The target is an HTH arsR-type domain-containing protein from Gemmatimonadota.

Target sequence: MPNTHLVRAIEPAALARAADIIKLLGHAERLKIVEVLENNAATVTEIQDALDLPQAIVSQHLAKMRGCDIVAARRDGNHVYYRIVEPKVHHILNCIRHCDT

Starting minibinder: SYIELFDAEVLSEDENVPEAIREVARKMREGGDREEARRLLEEYAKSDDPQIRKNAEEYLALLDAQ

Predicted complex (target, then binder):
């Protein structure tokens, strides 16, 4: 029996998904947004205030991340709250925190 | 797609988003395209209300940067 550990590959769908996530989070402002959302859902206004970014820019980043299923939007009354729904984001943030640059 | 850059479904229902922008988003949900969104934002950028102008100009800059 060949050594399956040496030939075991990531499933193609999982690899494609990971590539999409990495491509989208390869943007400093999007990383900052997911850092804001890490422990709490937030409105676009709360994210704007935390990062000192124009609403249009924050909304564009959130739209891209929602389209990739990295974040979700939930309406609560008259407000929309965003939260992270992709577990890999938490792992990426932890990796960044522990990376010795 | 305009959904990636301008999430009409979410923007149209969020009161944290200025009313002018929510109106543009509603038009996009009704079948408008990117050029219609740009035209509406250009109209709002001529508003007498400084906050409406500022909001419209911010969104226009994003559409034009694409």
């Amino acid at each position: 029996m060949p050594n399956t550990h040496l030939v075991r590959a990531i499933e193609p769908a999982a690899l494609a998904r990971a590539a999409d996530i990495i491509k989208l989070l390869g943007h400093a402002e999007r990383l900052k947004i997911v850092e804001v959302l890490e422990n709490n859902a937030a409105t676009v206004t709360e994210i704007q205030d935390a990062l000192d970014l124009p609403q249009a820019i924050v909304s564009q980043h959130l739209a891209k991340m929602r389209g990739c299923d990295i974040v979700a939007a939930r309406r609560d009354g008259n407000h929309v709250y965003y939260r992270i729904v992709e577990p890999k984001v938490h792992h990426i943030l932890n990796c960044i925190r522990h990376c010795d640059t | 797609s305009y959904i990636e850059l301008f999430d009409a479904e979410v923007l149209s229902e969020d009161e944290n988003v200025p009313e002018a922008i929510r109106e543009v988003a509603r038009k996009m949900r009704e079948g408008g395209d990117r050029e219609e969104a740009r035209r509406l934002l250009e109209e709002y950028a001529k508003s007498d209300d400084p906050q409406i102008r500022k909001n419209a100009e911010e969104y226009l800059a994003l559409l034009d940067a694409q």

All structures and binding outcomes here are computed estimates, with no experiment behind them.

## Variant 1: F6M, E57R

Problem: Neither the binder's loop residue F6 nor E57, in helix 4, touches the target steadily. Is the F6M/E57R variant predicted to bind better than the start?

Solution: Yes, far better, and it becomes the running best. M6 grazes target S59, Q60 and A63, while R57 makes no steady contact. Binder E4 gains a hydrogen bond to target Q60, and D7 to S59 and Y82, although L5 and V10 lose some packing. Flexible methionine may let the loop settle, but neither swap is tested alone.

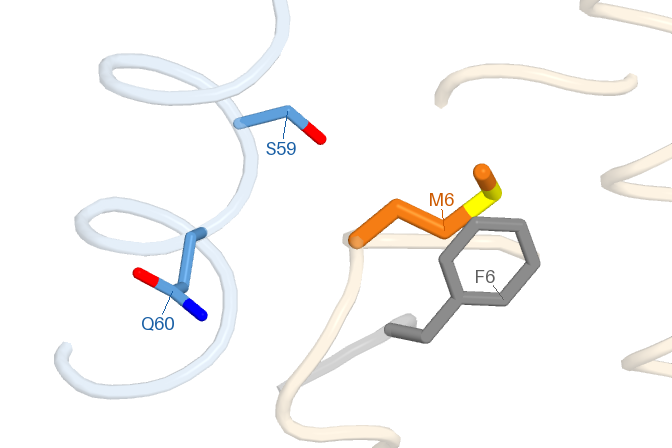
F6M beside target S59 and Q60, with the old side chain gray, the new one orange and the target blue. These views use one predicted model apiece and draw its polar contacts as dashes; the text follows the consensus of the predictions, so the two can differ.

## Variant 2: D14A, Y59A

Problem: Binder D14 hydrogen-bonds to target H79 and the V80 backbone, and binder Y59 lies against target Q55 and A56, hydrogen-bonding to Q55. Does D14A/Y59A improve predicted binding, or is it a liability?

Solution: It's a major predicted liability, leaving no reliable bound structure. Alanine offers neither polar groups nor much surface, so both patches probably weaken.

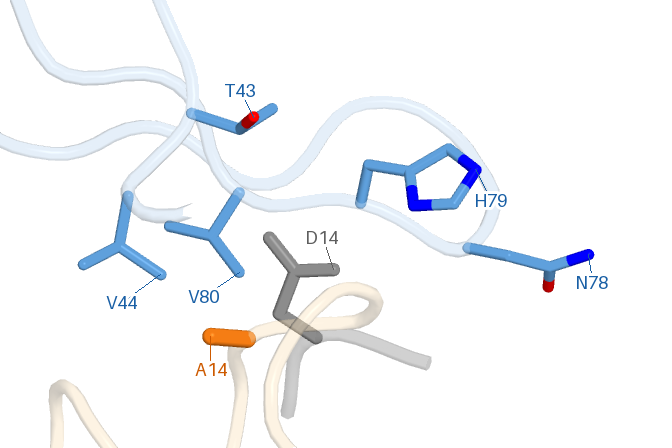
D14A overlaid on the earlier pose, near target H79 and V80.

## Variant 3: I3P, V17I, I52V

Problem: In the binder's loops, I3 brushes target A63, and V17 brushes V44 and Q55. Binder I52, in helix 4, has no steady partner. Up, down, or flat: predicted binding after I3P/V17I/I52V?

Solution: Up, and all three swaps join the running best. P3 and V52 make no steady contact, and I17 only skims target Q55. Binder E58 gains hydrogen bonds to the target backbone at Q55 and A56, while E15 loses one to N78. The benefit may be an indirect adjustment of the fit.

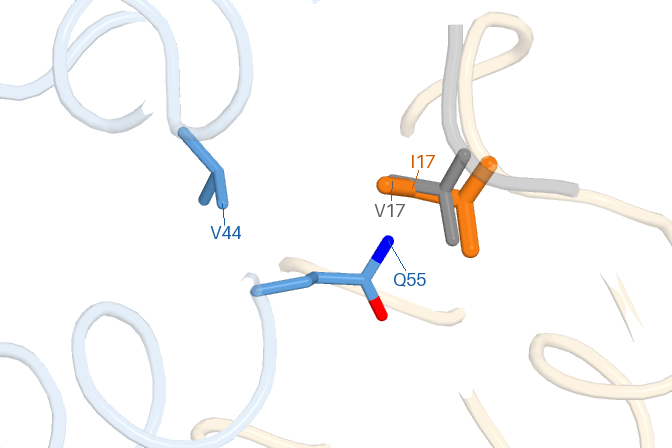
V17I with target V44 and Q55.

## Variant 4: V10A, N16G

Problem: Binder V10, in helix 1, rests on target V80 and Y82, and binder loop residue N16 on target H79. Is V10A/N16G neutral for predicted binding?

Solution: No, it's predicted to be beneficial, and both swaps enter the running best. A10 keeps valine's partners, G16 lightly touches target T45, N78 and H79, and binder D7 now packs against Y82. Smaller residues may let the binder sit closer, though either swap could be responsible.

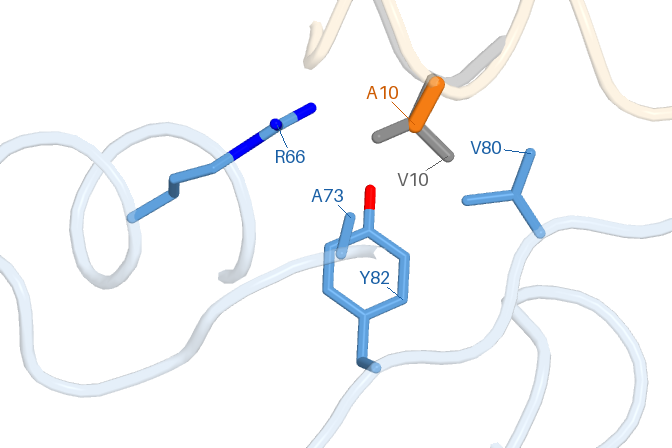
V10A facing target R66, A73, V80 and Y82.

## Variant 5: L11I, E15Q

Problem: Binder L11, in helix 1, leans on target S59, and binder E15 meets target N78 through packing and a backbone-to-backbone hydrogen bond. Should I expect L11I/E15Q to leave binding intact, or change it?

Solution: Expect a large change for the worse, with no dependable placement on the target. Glutamine could keep the backbone bond, so leucine's shape or glutamate's charge may be what matters.

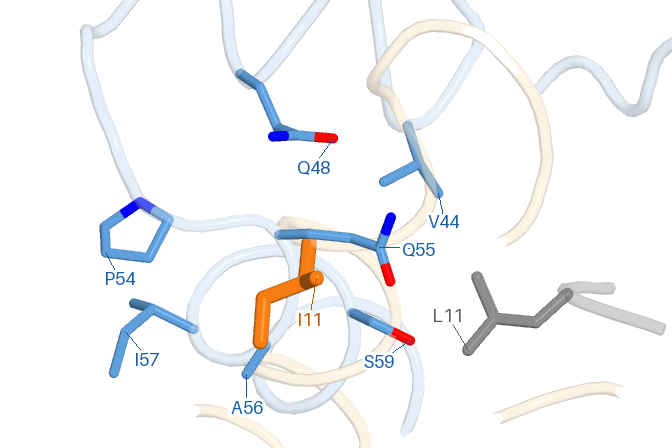
L11I overlaid on the earlier pose, near target Q55, A56 and S59.

## Variant 6: E4Y, D14R

Problem: Binder loop residue E4 touches target A63 and hydrogen-bonds through its backbone to Q60, while binder D14 holds target H79 and V80. Is E4Y/D14R predicted to be the better binder?

Solution: No, it's predicted far worse, and its binding position is uncertain. Long, positive arginine is unlikely to reproduce aspartate's hydrogen bonds, and tyrosine's bulk may add to the trouble.

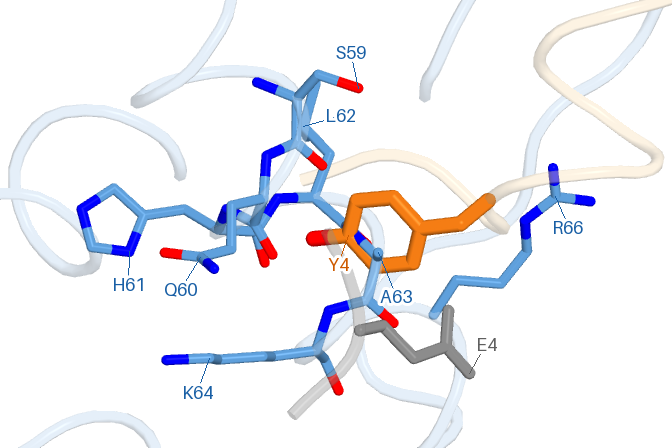
E4Y overlaid on the earlier pose, near target Q60 and A63.

## Variant 7: D7W, E58N

Problem: Binder loop residue D7 forms a salt bridge with target R66 and hydrogen bonds with S59 and Y82. Binder E58, in helix 4, packs against target P54 and bonds to the Q55 and A56 backbone. Does D7W/E58N help or hurt in the model?

Solution: It hurts predicted binding badly, and no credible complex emerges. Tryptophan cannot form the salt bridge, and shorter asparagine may not reach the target backbone.

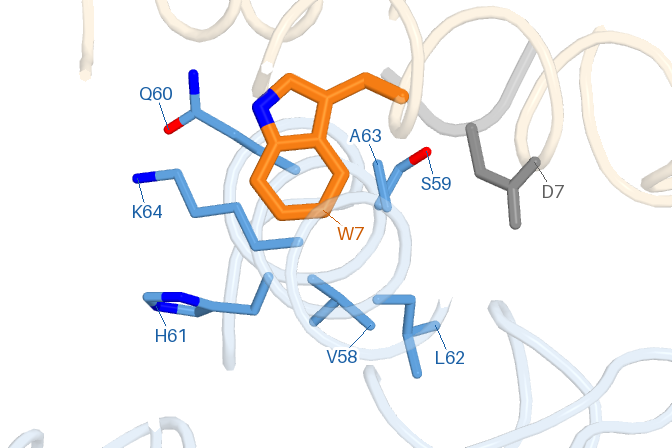
D7W overlaid on the earlier pose, near target S59, L62 and A63.

## Variant 8: E4R, L5R, E58L

Problem: Binder E4 contacts target Q60 and A63, its neighbor L5 grazes A56 and Q60, and binder E58 engages target P54 through A56. Up, down, or flat: predicted binding after E4R/L5R/E58L?

Solution: Far down, without a trustworthy pose. Leucine's side chain cannot hydrogen-bond, and the new arginines may be unwelcome near target K64 and R66.

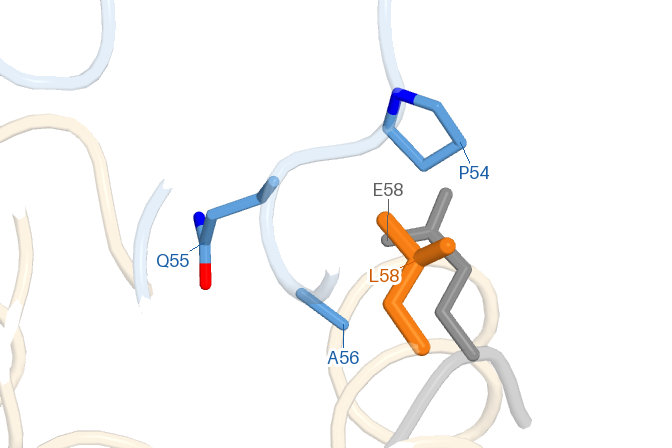
E58L overlaid on the earlier pose, beside target P54, Q55 and A56.

## Variant 9: E9D, L11G

Problem: In the binder's helix 1, E9 forms a salt bridge with target R66, and L11 rests against target S59. Is E9D/L11G a neutral change in the model?

Solution: No, it's predicted to be very detrimental, and the docking becomes unreliable. Aspartate keeps the charge but has less reach, while glycine removes packing and may loosen the helix.

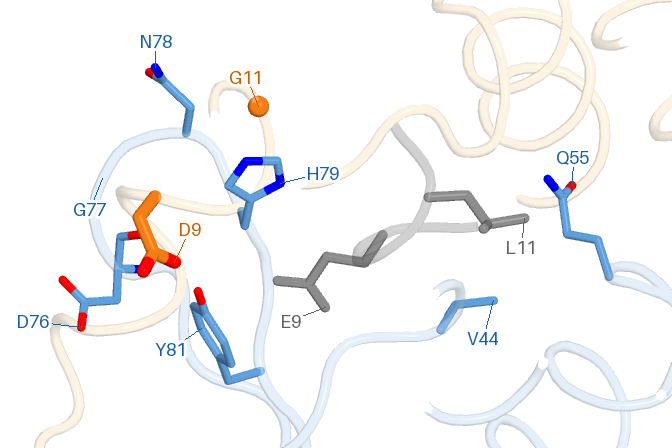
L11G and E9D overlaid on the earlier pose, with target V44, Q55, N78 and H79.

## Variant 10: E15V, N55A

Problem: Binder E15 pairs its backbone with target N78, and binder N55, in helix 4, lies against target Q55. Should I expect E15V/N55A to preserve binding or alter it?

Solution: Expect much weaker binding, with no convincing bound arrangement. Branched valine may disturb the loop's backbone pairing, and alanine offers Q55 less surface.

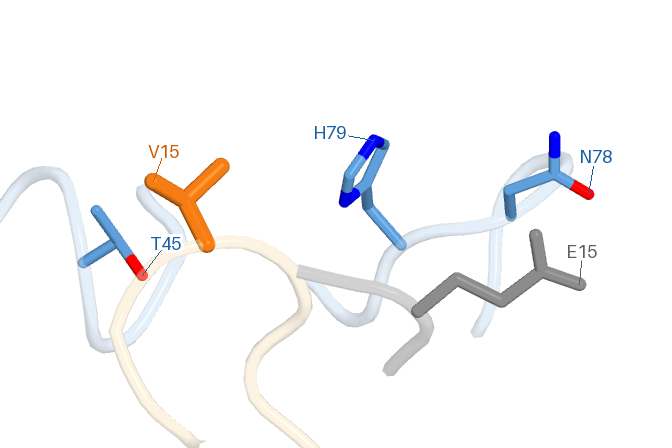
E15V overlaid on the earlier pose, near target T45, N78 and H79.

## Variant 11: Y2E, A10L

Problem: Binder Y2 has no steady target contact, and binder A10 sits on target V80 and Y82. Is Y2E/A10L predicted to bind better?

Solution: No, it's predicted far worse. E2 stays unengaged, while L10 adds target R66 and A73 to alanine's partners, and binder I17 packs against V44 and Q55. However, binder D7 loses its packing on Y82, N55 its packing on Q55, and E58 its bond to A56. Leucine may wedge the partners out of alignment, consistent with variant 4, though Y2E could contribute.

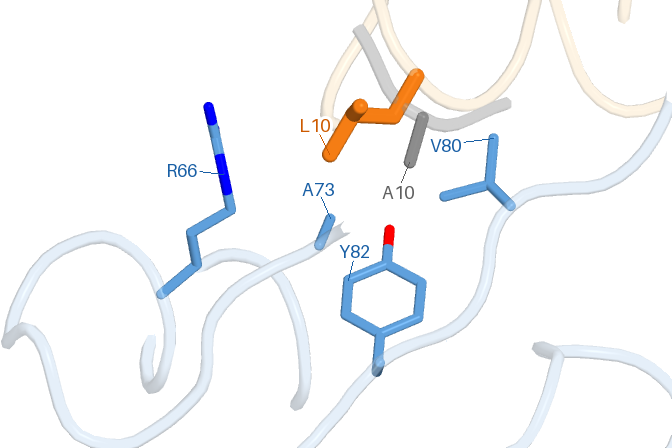
A10L facing target R66, A73, V80 and Y82.

## Variant 12: Y2W, E13R

Problem: Binder Y2 lacks a steady partner, and E13, in helix 1, skims target R75, N78 and V80. Is Y2W/E13R a predicted improvement or a liability?

Solution: It's a large predicted liability, although the swapped positions' contacts are unchanged. Binder D7 loses its backbone bond to target S59, A10 its packing on Y82, and D14 its bond to the V80 backbone. Repulsion between R13 and target R75 is plausible, but Y2W cannot be excluded.

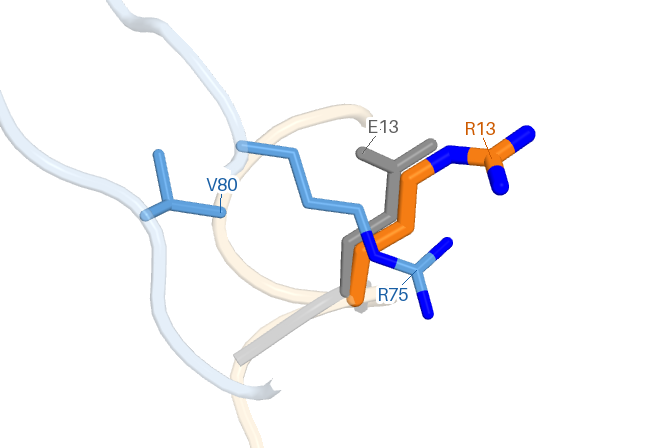
E13R near target R75 and V80.

## Variant 13: L5T, E9Y, D14N

Problem: Binder L5 brushes target A56 and Q60, E9 pairs with target R66, and D14 bonds to target H79 and V80. Up, down, or flat: predicted binding after L5T/E9Y/D14N?

Solution: Sharply down, with the binder's placement in doubt. Tyrosine forfeits the salt bridge, and asparagine keeps aspartate's size without its charge. Either could explain it, and threonine's role is unresolved.

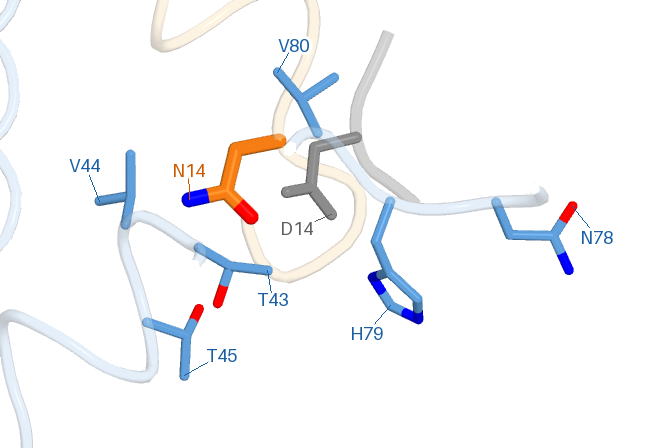
D14N overlaid on the earlier pose, near target H79 and V80.

## Variant 14: D7G, L11F, E58V

Problem: Binder D7 bonds to target S59, R66 and Y82, L11 touches target S59, and E58 bonds to the target's Q55 and A56 backbone. Is D7G/L11F/E58V neutral for predicted binding?

Solution: No, it's strongly detrimental in the model, which finds no secure pose. Glycine and valine remove bonding carboxylates, and phenylalanine may fit leucine's space poorly.

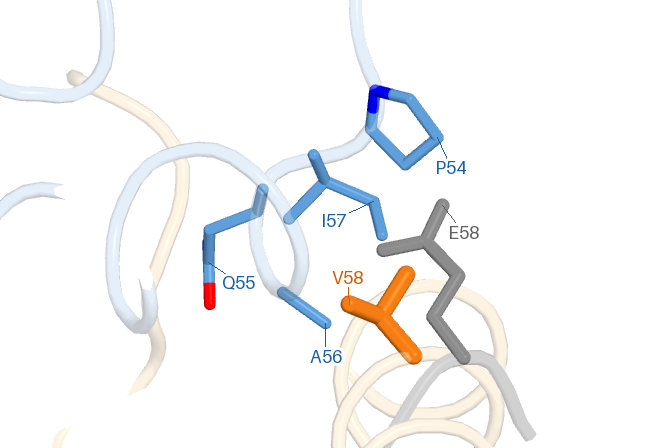
E58V overlaid on the earlier pose, beside target P54 through I57.

## Variant 15: E4L, E15D

Problem: Binder E4 and E15 hydrogen-bond through their backbones to target Q60 and N78 respectively, and pack against A63 and N78. Should I expect E4L/E15D to leave binding intact?

Solution: No, expect a steep decline and no well-defined complex. Both backbone bonds remain chemically possible, so the contacts don't readily explain this. Glutamate's charge at position 4 or its length at 15 may matter.

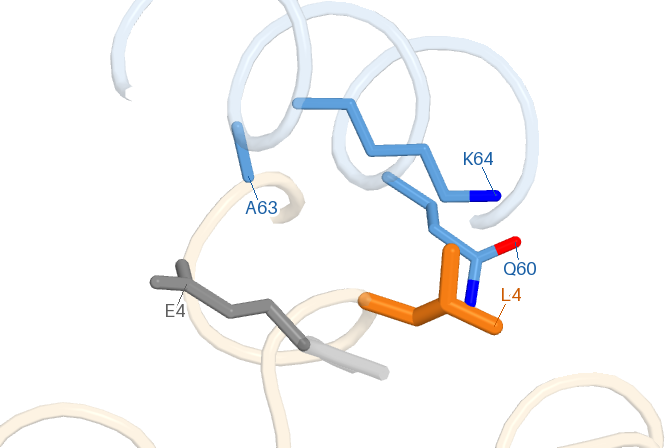
E4L overlaid on the earlier pose, near target Q60, A63 and K64.

## Variant 16: D7E, D14S

Problem: Binder D7 links target S59, R66 and Y82, and binder D14 engages target H79 and V80. Is D7E/D14S predicted to be the better binder?

Solution: No, it's predicted far worse, lacking a believable bound structure. Glutamate may be too long for aspartate's bonding geometry, and serine too short and uncharged to replace D14.

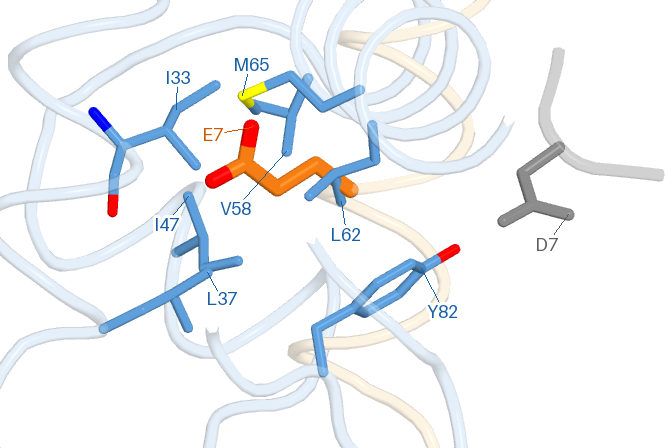
D7E overlaid on the earlier pose, with target V58, L62, M65 and Y82.

## What the predictions favor

The overall best is variant 4, which carries I3P, F6M, V10A, N16G, V17I, I52V and E57R. It has a confidently modeled interface and is predicted to bind far better than the start.

Final sequence: SYPELMDAEALSEDEGIPEAIREVARKMREGGDREEARRLLEEYAKSDDPQVRKNAREYLALLDAQ

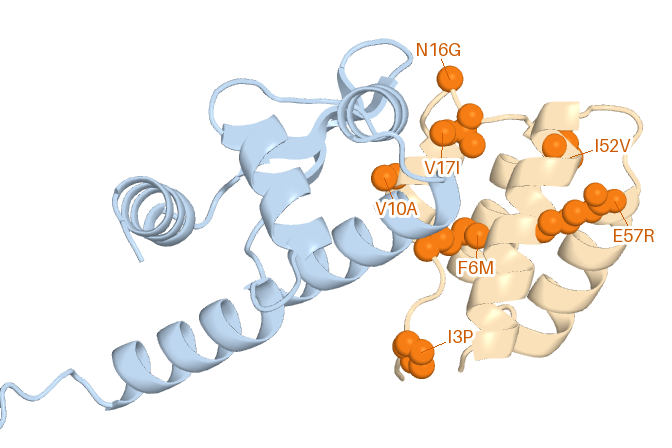
The final complex, with the target pale blue, the binder pale orange and the changed side chains as orange spheres.

The predictions favor acidic binder side chains of the right length: D7 against target R66 and Y82, E9 against R66, D14 against H79 and V80, and E58 against the Q55 and A56 backbone. Binder E4 and E15 add backbone bonds to target Q60 and N78.

For packing, they favor small A10 on target V80 and Y82, leucine at binder 11 on target S59, and helix 4's polar N55, aromatic Y59 and hydrophobic L62 along target Q55, A56 and Q60. Flexible M6 and tiny G16 suit the binder's loops.

Every variant combines swaps, so single-position preferences remain inferences. With that limit, the predictions argue against removing or resizing the interface acids, enlarging position 10, reshaping L11, or placing positive charge near target R66 and R75.